# Fitting a nanobody to an OTU deubiquitinase

Let us begin with a phenylalanine. It sat on a helix of our target, ovarian tumor domain-containing deubiquitinating enzyme 9-like from the obscura group, and the starting nanobody gathered both framework and loop residues around it.

The target: MQMEMLKIQGLLVPHYVVPIKGDGSCLFRALSFLMFNSQEQAPLVRRQIVQLVASDWHTFRTLSHDEYGNNYRSSANYLEEMSQPFCYGGYCELIAAARIYNFRFEVFRSGEMYADAGNHGRPVRRMRFTQDLSSGHFDAYVPK

The starting nanobody: EVQLVESGGGLVQAGGSLRLSCVASGITVEDEFLAWYRQPPGNERDWVATIVGDIILYADSVKGRFTVSRDNAKNTLYLQMNSLEPEDTATYYCWDAYENIWGQGTLVTVSS

Predicted structure:
């Protein structure tokens, strides 16, 4: 199992990398692993997230980004596009997940904090973000 | 120390019903992310159902037949299993996702 060092509050802390299937659902698969101990609930995680974002569109609109980096035009447009299994999720969807499931999520890039969502003091779950050819990829971290 | 103790398993005929209990200590079931899993003989652990806050989620294979509930006064999570089938035969586990703690399991056997 691959191990990486994460910089947390000035200390290097070892974590194991849990490989996530590299498809358009990788954020949702990583979240599924962290919350259900399996990547297979990714469609359920996606549905819950998309429903929250659409139902509170006022809050989430400016966080939403399509494949070109633009905000979605409407909650209906967001629902239609983001419900597709090969549509990549990003920071908007991570924020929604933290709100739904009451975890704190911390995302690392090259061993350093890249993004976070959720309240301090909540149970922390960690993910690895890597940039590849056309899109980013998420894997999960488990502490050593 | 967080502990989860399952009970209520046993032998039942196909079409029958059972209610499983998961008694918790060291946590308050109302505030937790709790789940039921099952492990059929010789197979991997499969997700069955989850309760977190007001959200209750079910695996497709059990929707309409199984119901999760909790009794906050008894600090207990329940799994009501109806219309049981032989493929429901498994050891059933309670899991706390926040604490990453498993119970010891309770065996359910469904005979044809």
């Amino acid at each position: 199992m691959q191990m990486e060092m994460l910089k947390i509050q000035g200390l290097l802390v070892p974590h194991y990398v849990v490989p996530i299937k590299g498809d358009g659902s990788c954020l949702f698969r990583a979240l599924s692993f962290l919350m259900f101990n399996s990547q297979e609930q990714a469609p359920l995680v996606r549905r819950q997230i998309v429903q929250l974002v659409a139902s509170d569109w006022h809050t989430f609109r400016t966080l939403s980004h399509d494949e070109y980096g633009n905000n979605y035009r409407s909650s209906a447009n967001y629902l239609e596009e983001m419900s597709q299994p090969f549509c990549y999720g990003g920071y908007c969807e991570l924020i929604a997940a933290a709100r739904i499931y009451n975890f704190r999520f911390e995302v690392f890039r090259s061993g350093e904090m890249y993004a976070d969502a959720g309240n301090h003091g909540r149970p922390v779950r960690r993910m690895r973000f890597t940039q590849d050819l056309s899109s980013g990829h998420f894997d999960a971290y488990v502490p050593k | 120390e967080v502990q989860l103790v399952e009970s209520g398993g046993g032998l039942v005929q196909a079409g029958g019903s059972l209610r499983l209990s998961c008694v918790a200590s060291g946590i308050t079931v109302e505030d937790e992310f709790l789940a039921w899993y099952r492990q059929p003989p010789g197979n991997e652990r499969d997700w069955v159902a989850t309760i977190v806050g007001d959200i209750i989620l079910y695996a497709d294979s059990v929707k309409g037949r199984f119901t999760v509930s909790r009794d906050n006064a008894k600090n207990t999570l329940y799994l009501q299993m109806n219309s049981l089938e032989p493929e429901d035969t498994a050891t059933y586990y309670c899991w706390d996702a926040y604490e990453n703690i498993w119970g010891q399991g309770t065996l359910v056997t469904v005979s044809s």

Nothing here was measured: the structures were predicted, and every effect on binding reflects how the predicting model rated the interface. Numbering runs sequentially along each chain rather than by an antibody scheme.

That phenylalanine was target Phe36, met by binder Tyr37, Trp47, Thr50, Leu57 and Trp95. Nearby, the binder's CDR loops reached target Ile100 through Phe103, and Arg125 on a strand. We will compare each variant with the best design up to that point, the reference.

## 1. F33G, A97L, Y98K

Binder Phe33, in CDR1, lay against target Met35, Tyr101 and Phe103. In CDR3, the backbones of Ala97 and Tyr98 hydrogen-bonded to target Arg125. Tyr98 also bonded to the target's Tyr101 backbone and rested on its Asn102, Phe103 and Pro123.

This variant ranked far lower than the start, with no reliable placement. Removing two rings probably hollowed out the interface, though the edits could not be separated.

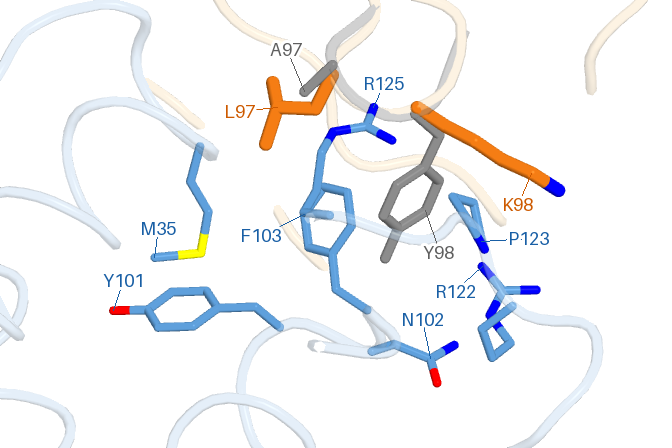
Y98K and A97L overlaid on the earlier pose near target Tyr101, Phe103 and Arg125, with old side chains gray, new ones orange and target residues blue. These views use one predicted model apiece and draw its polar contacts as dashes; the text follows the consensus of the predictions, so the two can differ.

## 2. T50R, Y98F

Binder Thr50, in CDR2, touched target Phe36, while binder Tyr98 bonded to the target's Tyr101 backbone.

The calculation strongly disfavored the pair and settled on no clear pose. Arginine may have crowded Phe36, and phenylalanine lacks tyrosine's hydrogen-bonding hydroxyl; either might have sufficed.

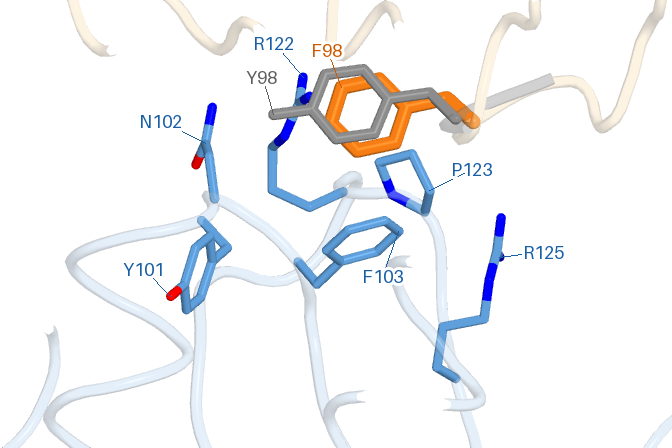
Y98F overlaid on the earlier pose, beside target Tyr101, Asn102 and Phe103.

## 3. D54E, I55L

In CDR2, Asp54 had no lasting target contact, and Ile55 leaned on target Ile100.

The variant ranked higher and became the reference. Glu54 stayed free, while Leu55 only grazed target Gln48, Ile100 and Tyr101. These contacts did not explain the gain.

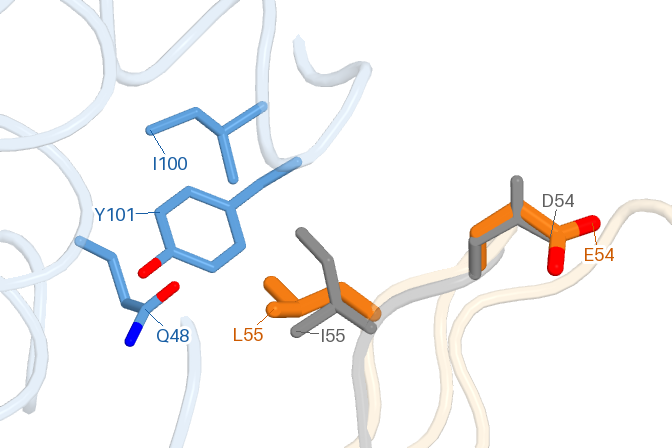
I55L and D54E near target Gln48, Ile100 and Tyr101.

## 4. L55I, N100Q

Binder Leu55, with those light contacts, reverted to isoleucine, and CDR3's Asn100, which had no steady partner, grew by one carbon.

Together the edits were expected to help, and both were carried forward. Ile55 brushed target Gln48 and Ile100, and Gln100 now lay against target Arg125. Glutamine's longer reach was a plausible cause, but it was not tested alone.

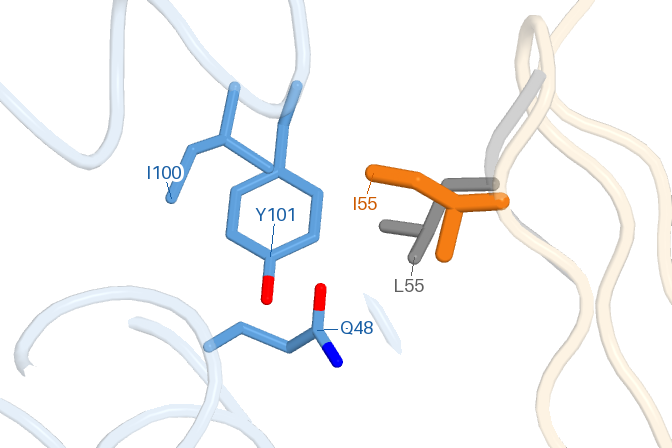
L55I beside target Gln48, Ile100 and Tyr101.

## 5. F33T, Y98V

Binder Phe33 now touched target Met35, Phe36, Tyr101 and Phe103, and binder Tyr98 retained its original contacts.

The variant was far inferior by the score and could not be placed with confidence. Short, branched side chains presumably could not span the surface the rings had covered.

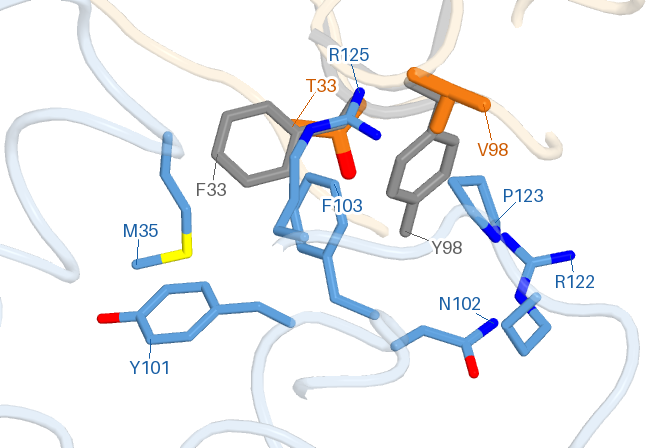
Y98V and F33T overlaid on the earlier pose, near target Met35, Tyr101 and Phe103.

## 6. F33L, L57I

Binder Phe33 occupied that same largely aromatic patch, and Leu57, in CDR2, rested on target Gln48.

These edits were predicted to destabilize the complex severely, and no dependable pose emerged. Both kept hydrophobic character, which suggests that shape mattered at one position or both.

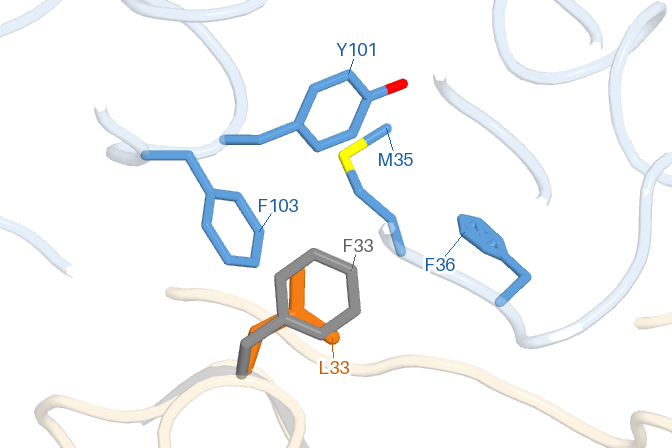
F33L overlaid on the earlier pose, among target Met35, Phe36, Tyr101 and Phe103.

## 7. A97V, Y98K

Recall that binder Ala97 and Tyr98 held target Arg125 through their backbones.

The variant ranked far below the reference, its placement uncertain. Even backbone bonds depend on side chains to position the loop, and losing the ring or adding valine's branch may have disturbed that geometry.

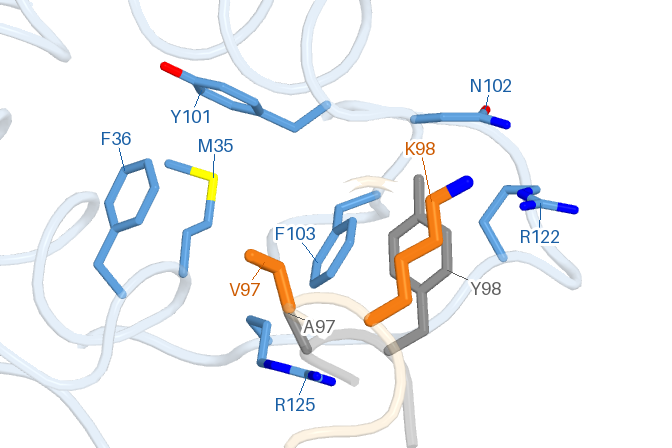
Y98K and A97V with target Tyr101, Phe103 and Arg125.

## 8. I55V, L57V

Binder Ile55 skimmed target Gln48 and Ile100, and binder Leu57 pressed on that glutamine. Each lost one carbon.

The trimming was expected to hurt badly, and it left no trustworthy pose. Perhaps the valines were too short to seat CDR2 against the target's helices.

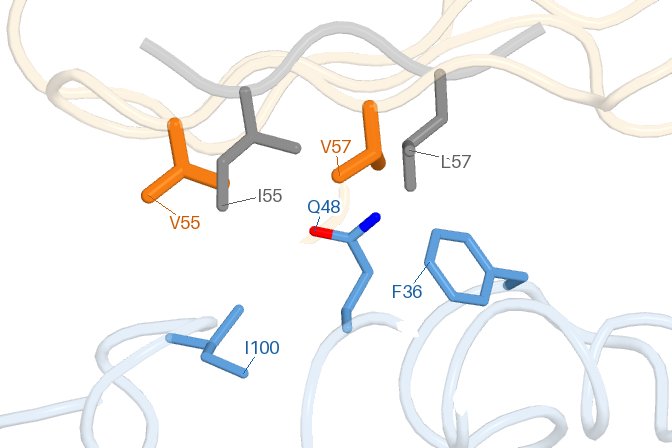
L57V and I55V with target Phe36, Gln48 and Ile100.

## 9. L57R, Y98R

Arginine replaced both binder Leu57, against target Gln48, and binder Tyr98, against target Asn102, Phe103 and Pro123.

The result was heavily disfavored by the calculation, with no convincing arrangement. Flexible, charged side chains probably suited these packing positions poorly.

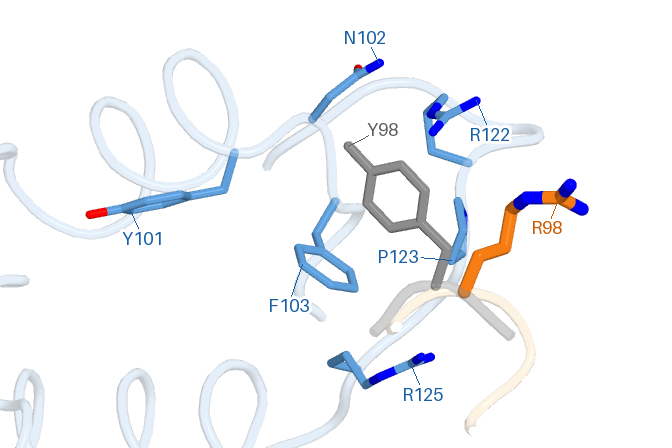
Y98R overlaid on the earlier pose, near target Phe103, Arg122 and Arg125.

## 10. V52L, Y98L

Val52, in CDR2, only just reached target Tyr101, whose backbone accepted binder Tyr98's hydrogen bond.

This pair ranked much lower, and its pose was unresolved. Leucine offers neither a flat ring nor a hydroxyl, although extra bulk at position 52 may also have contributed.

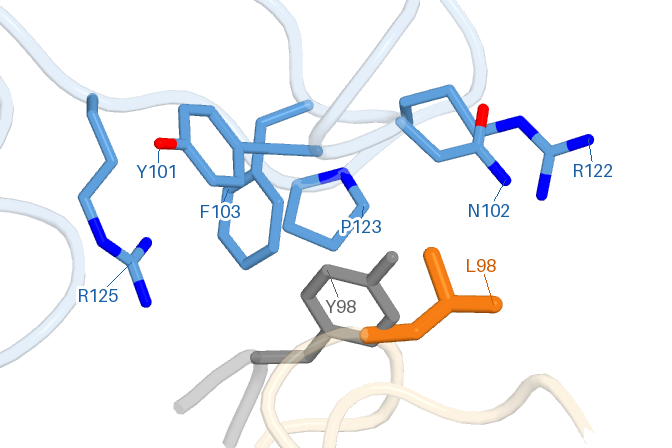
Y98L with target Tyr101, Asn102, Phe103 and Pro123.

## 11. G53N, I55T, Q100R

Binder Gly53 had no steady partner, Ile55 lightly met target Gln48 and Ile100, and binder Gln100 lay on target Arg125.

The calculation favored this variant, making it the reference. Asn53 hydrogen-bonded to the target's Ile100 backbone, and Thr55 grazed target Gln48. Arg100 stayed against target Arg125 despite their like charges, while binder Trp95 lost touch with target Met35. The new bond may have outweighed those apparent costs, but no edit was isolated.

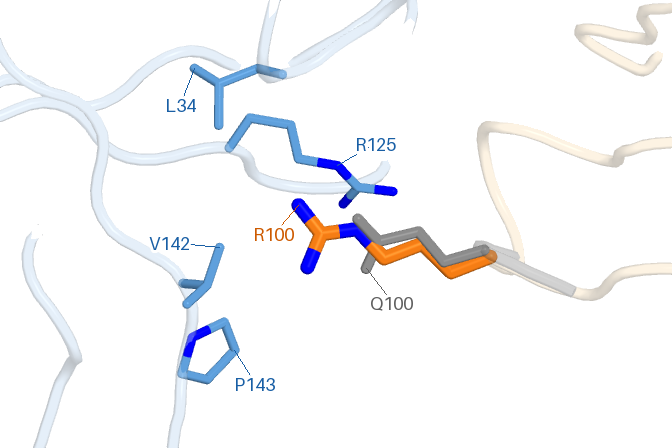
Q100R near target Leu34, Arg125, Val142 and Pro143.

## 12. T55L

Binder Thr55 made only that glancing contact with target Gln48.

Leucine was predicted to stabilize the complex and was kept. It settled against target Tyr101, and elsewhere binder Lys63 no longer sat near the like-charged target Arg47. Here we can credit a single edit, probably because a longer, nonpolar side chain reached the aromatic ring.

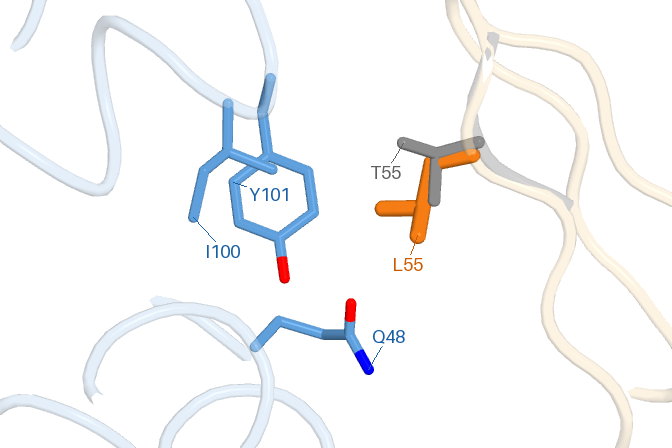
T55L beside target Gln48, Ile100 and Tyr101.

## 13. F33L, V52I, L57V

Binder Phe33 contacted target Met35, Tyr101 and Phe103, and binder Val52 brushed that tyrosine. Binder Leu57 now spanned target Phe36, Leu44 and Gln48.

By the score, the variant was greatly inferior. Ile52 packed against target Tyr101, but Leu33 lost target Met35 and Val57 kept only target Leu44. Binder Tyr37 also lost its bond to target Asn37, and binder Leu55 left target Tyr101. Smaller side chains apparently loosened the surrounding interface.

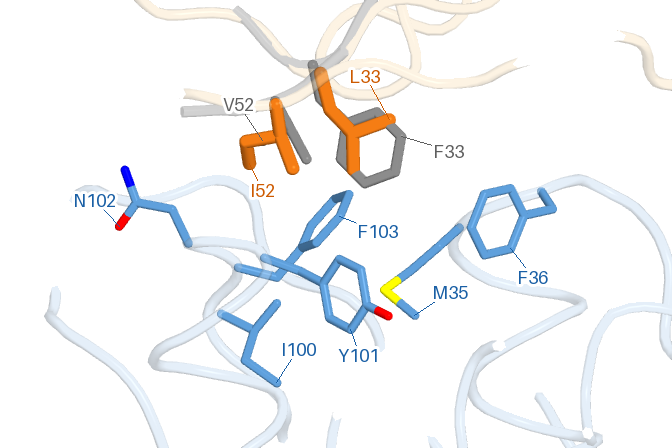
F33L and V52I among target Met35, Phe36, Tyr101 and Phe103.

## 14. E32D, I56T, R100E

Binder Glu32, in CDR1, and Ile56, in CDR2, lacked steady contacts; binder Arg100 adjoined target Arg125.

The variant ranked about level, so the reference stood. Asp32 and Thr56 stayed free, and Glu100 formed a salt bridge with target Arg125. Binder Val52 replaced Leu55 against target Tyr101. The bridge may have barely repaid the cost of shedding water, or the other changes may have offset it.

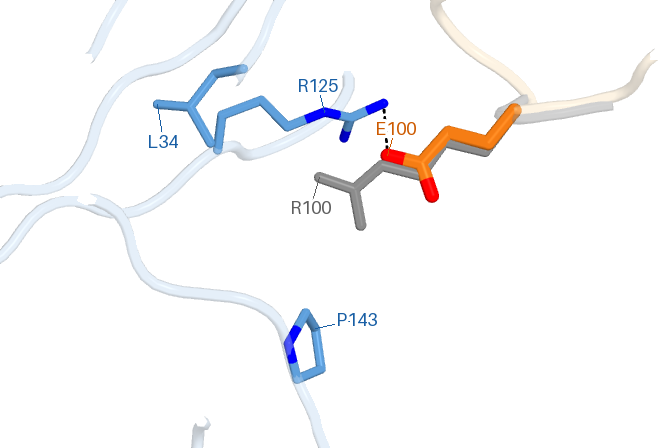
R100E near target Leu34, Arg125 and Pro143.

## 15. N53Y, W95H

Binder Asn53 bonded to the target's Ile100 backbone, and Trp95, in CDR3, rested on target Asn37.

These edits were expected to hurt greatly, and the binder found no reliable position. Tyrosine may have been too large to preserve the bond, or histidine too small to stand in for tryptophan.

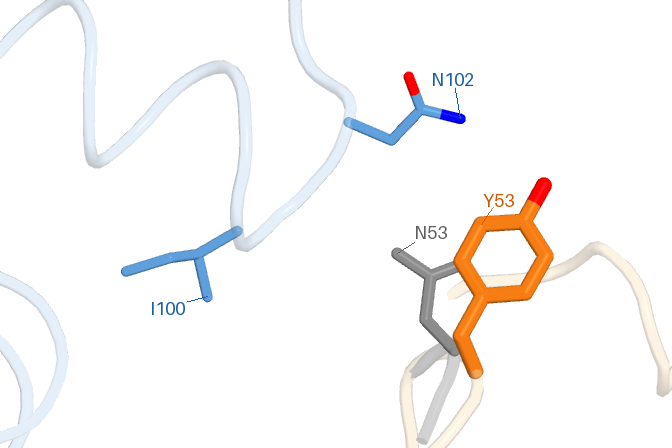
N53Y overlaid on the earlier pose, beside target Ile100 and Asn102.

## What the predictions favored

Variant 12 was the best overall: EVQLVESGGGLVQAGGSLRLSCVASGITVEDEFLAWYRQPPGNERDWVATIVNELILYADSVKGRFTVSRDNAKNTLYLQMNSLEPEDTATYYCWDAYERIWGQGTLVTVSS

Carrying G53N, D54E, I55L and N100R, it ranked far higher than the start, with a confidently predicted interface.

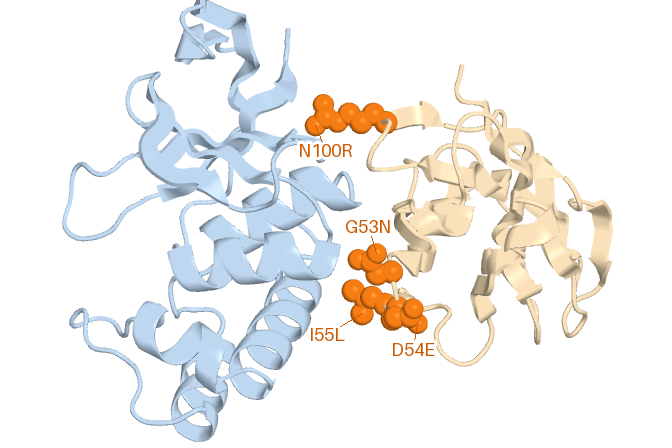
The final complex, with the target pale blue, the binder pale orange and side chains that differ from the start as orange spheres.

So what did this target want? The predictions favored keeping the binder's aromatics: Phe33 against target Met35, Tyr101 and Phe103, and Tyr98 bonding to the target backbone while joining Ala97 in holding target Arg125. Binder Tyr37, Trp47, Thr50 and Leu57 surrounded target Phe36, with binder Trp95 on target Asn37.

Around that core, they favored leucine over threonine at binder position 55 and, alongside other edits, a hydrogen-bonding asparagine at 53 and a long polar side chain at 100, with no clear charge preference.

They argued against shrinking the core or adding charge to it. Every variant that altered binder Phe33, Leu57 or Tyr98 ranked far lower, even with conservative replacements, although none of those positions was edited alone.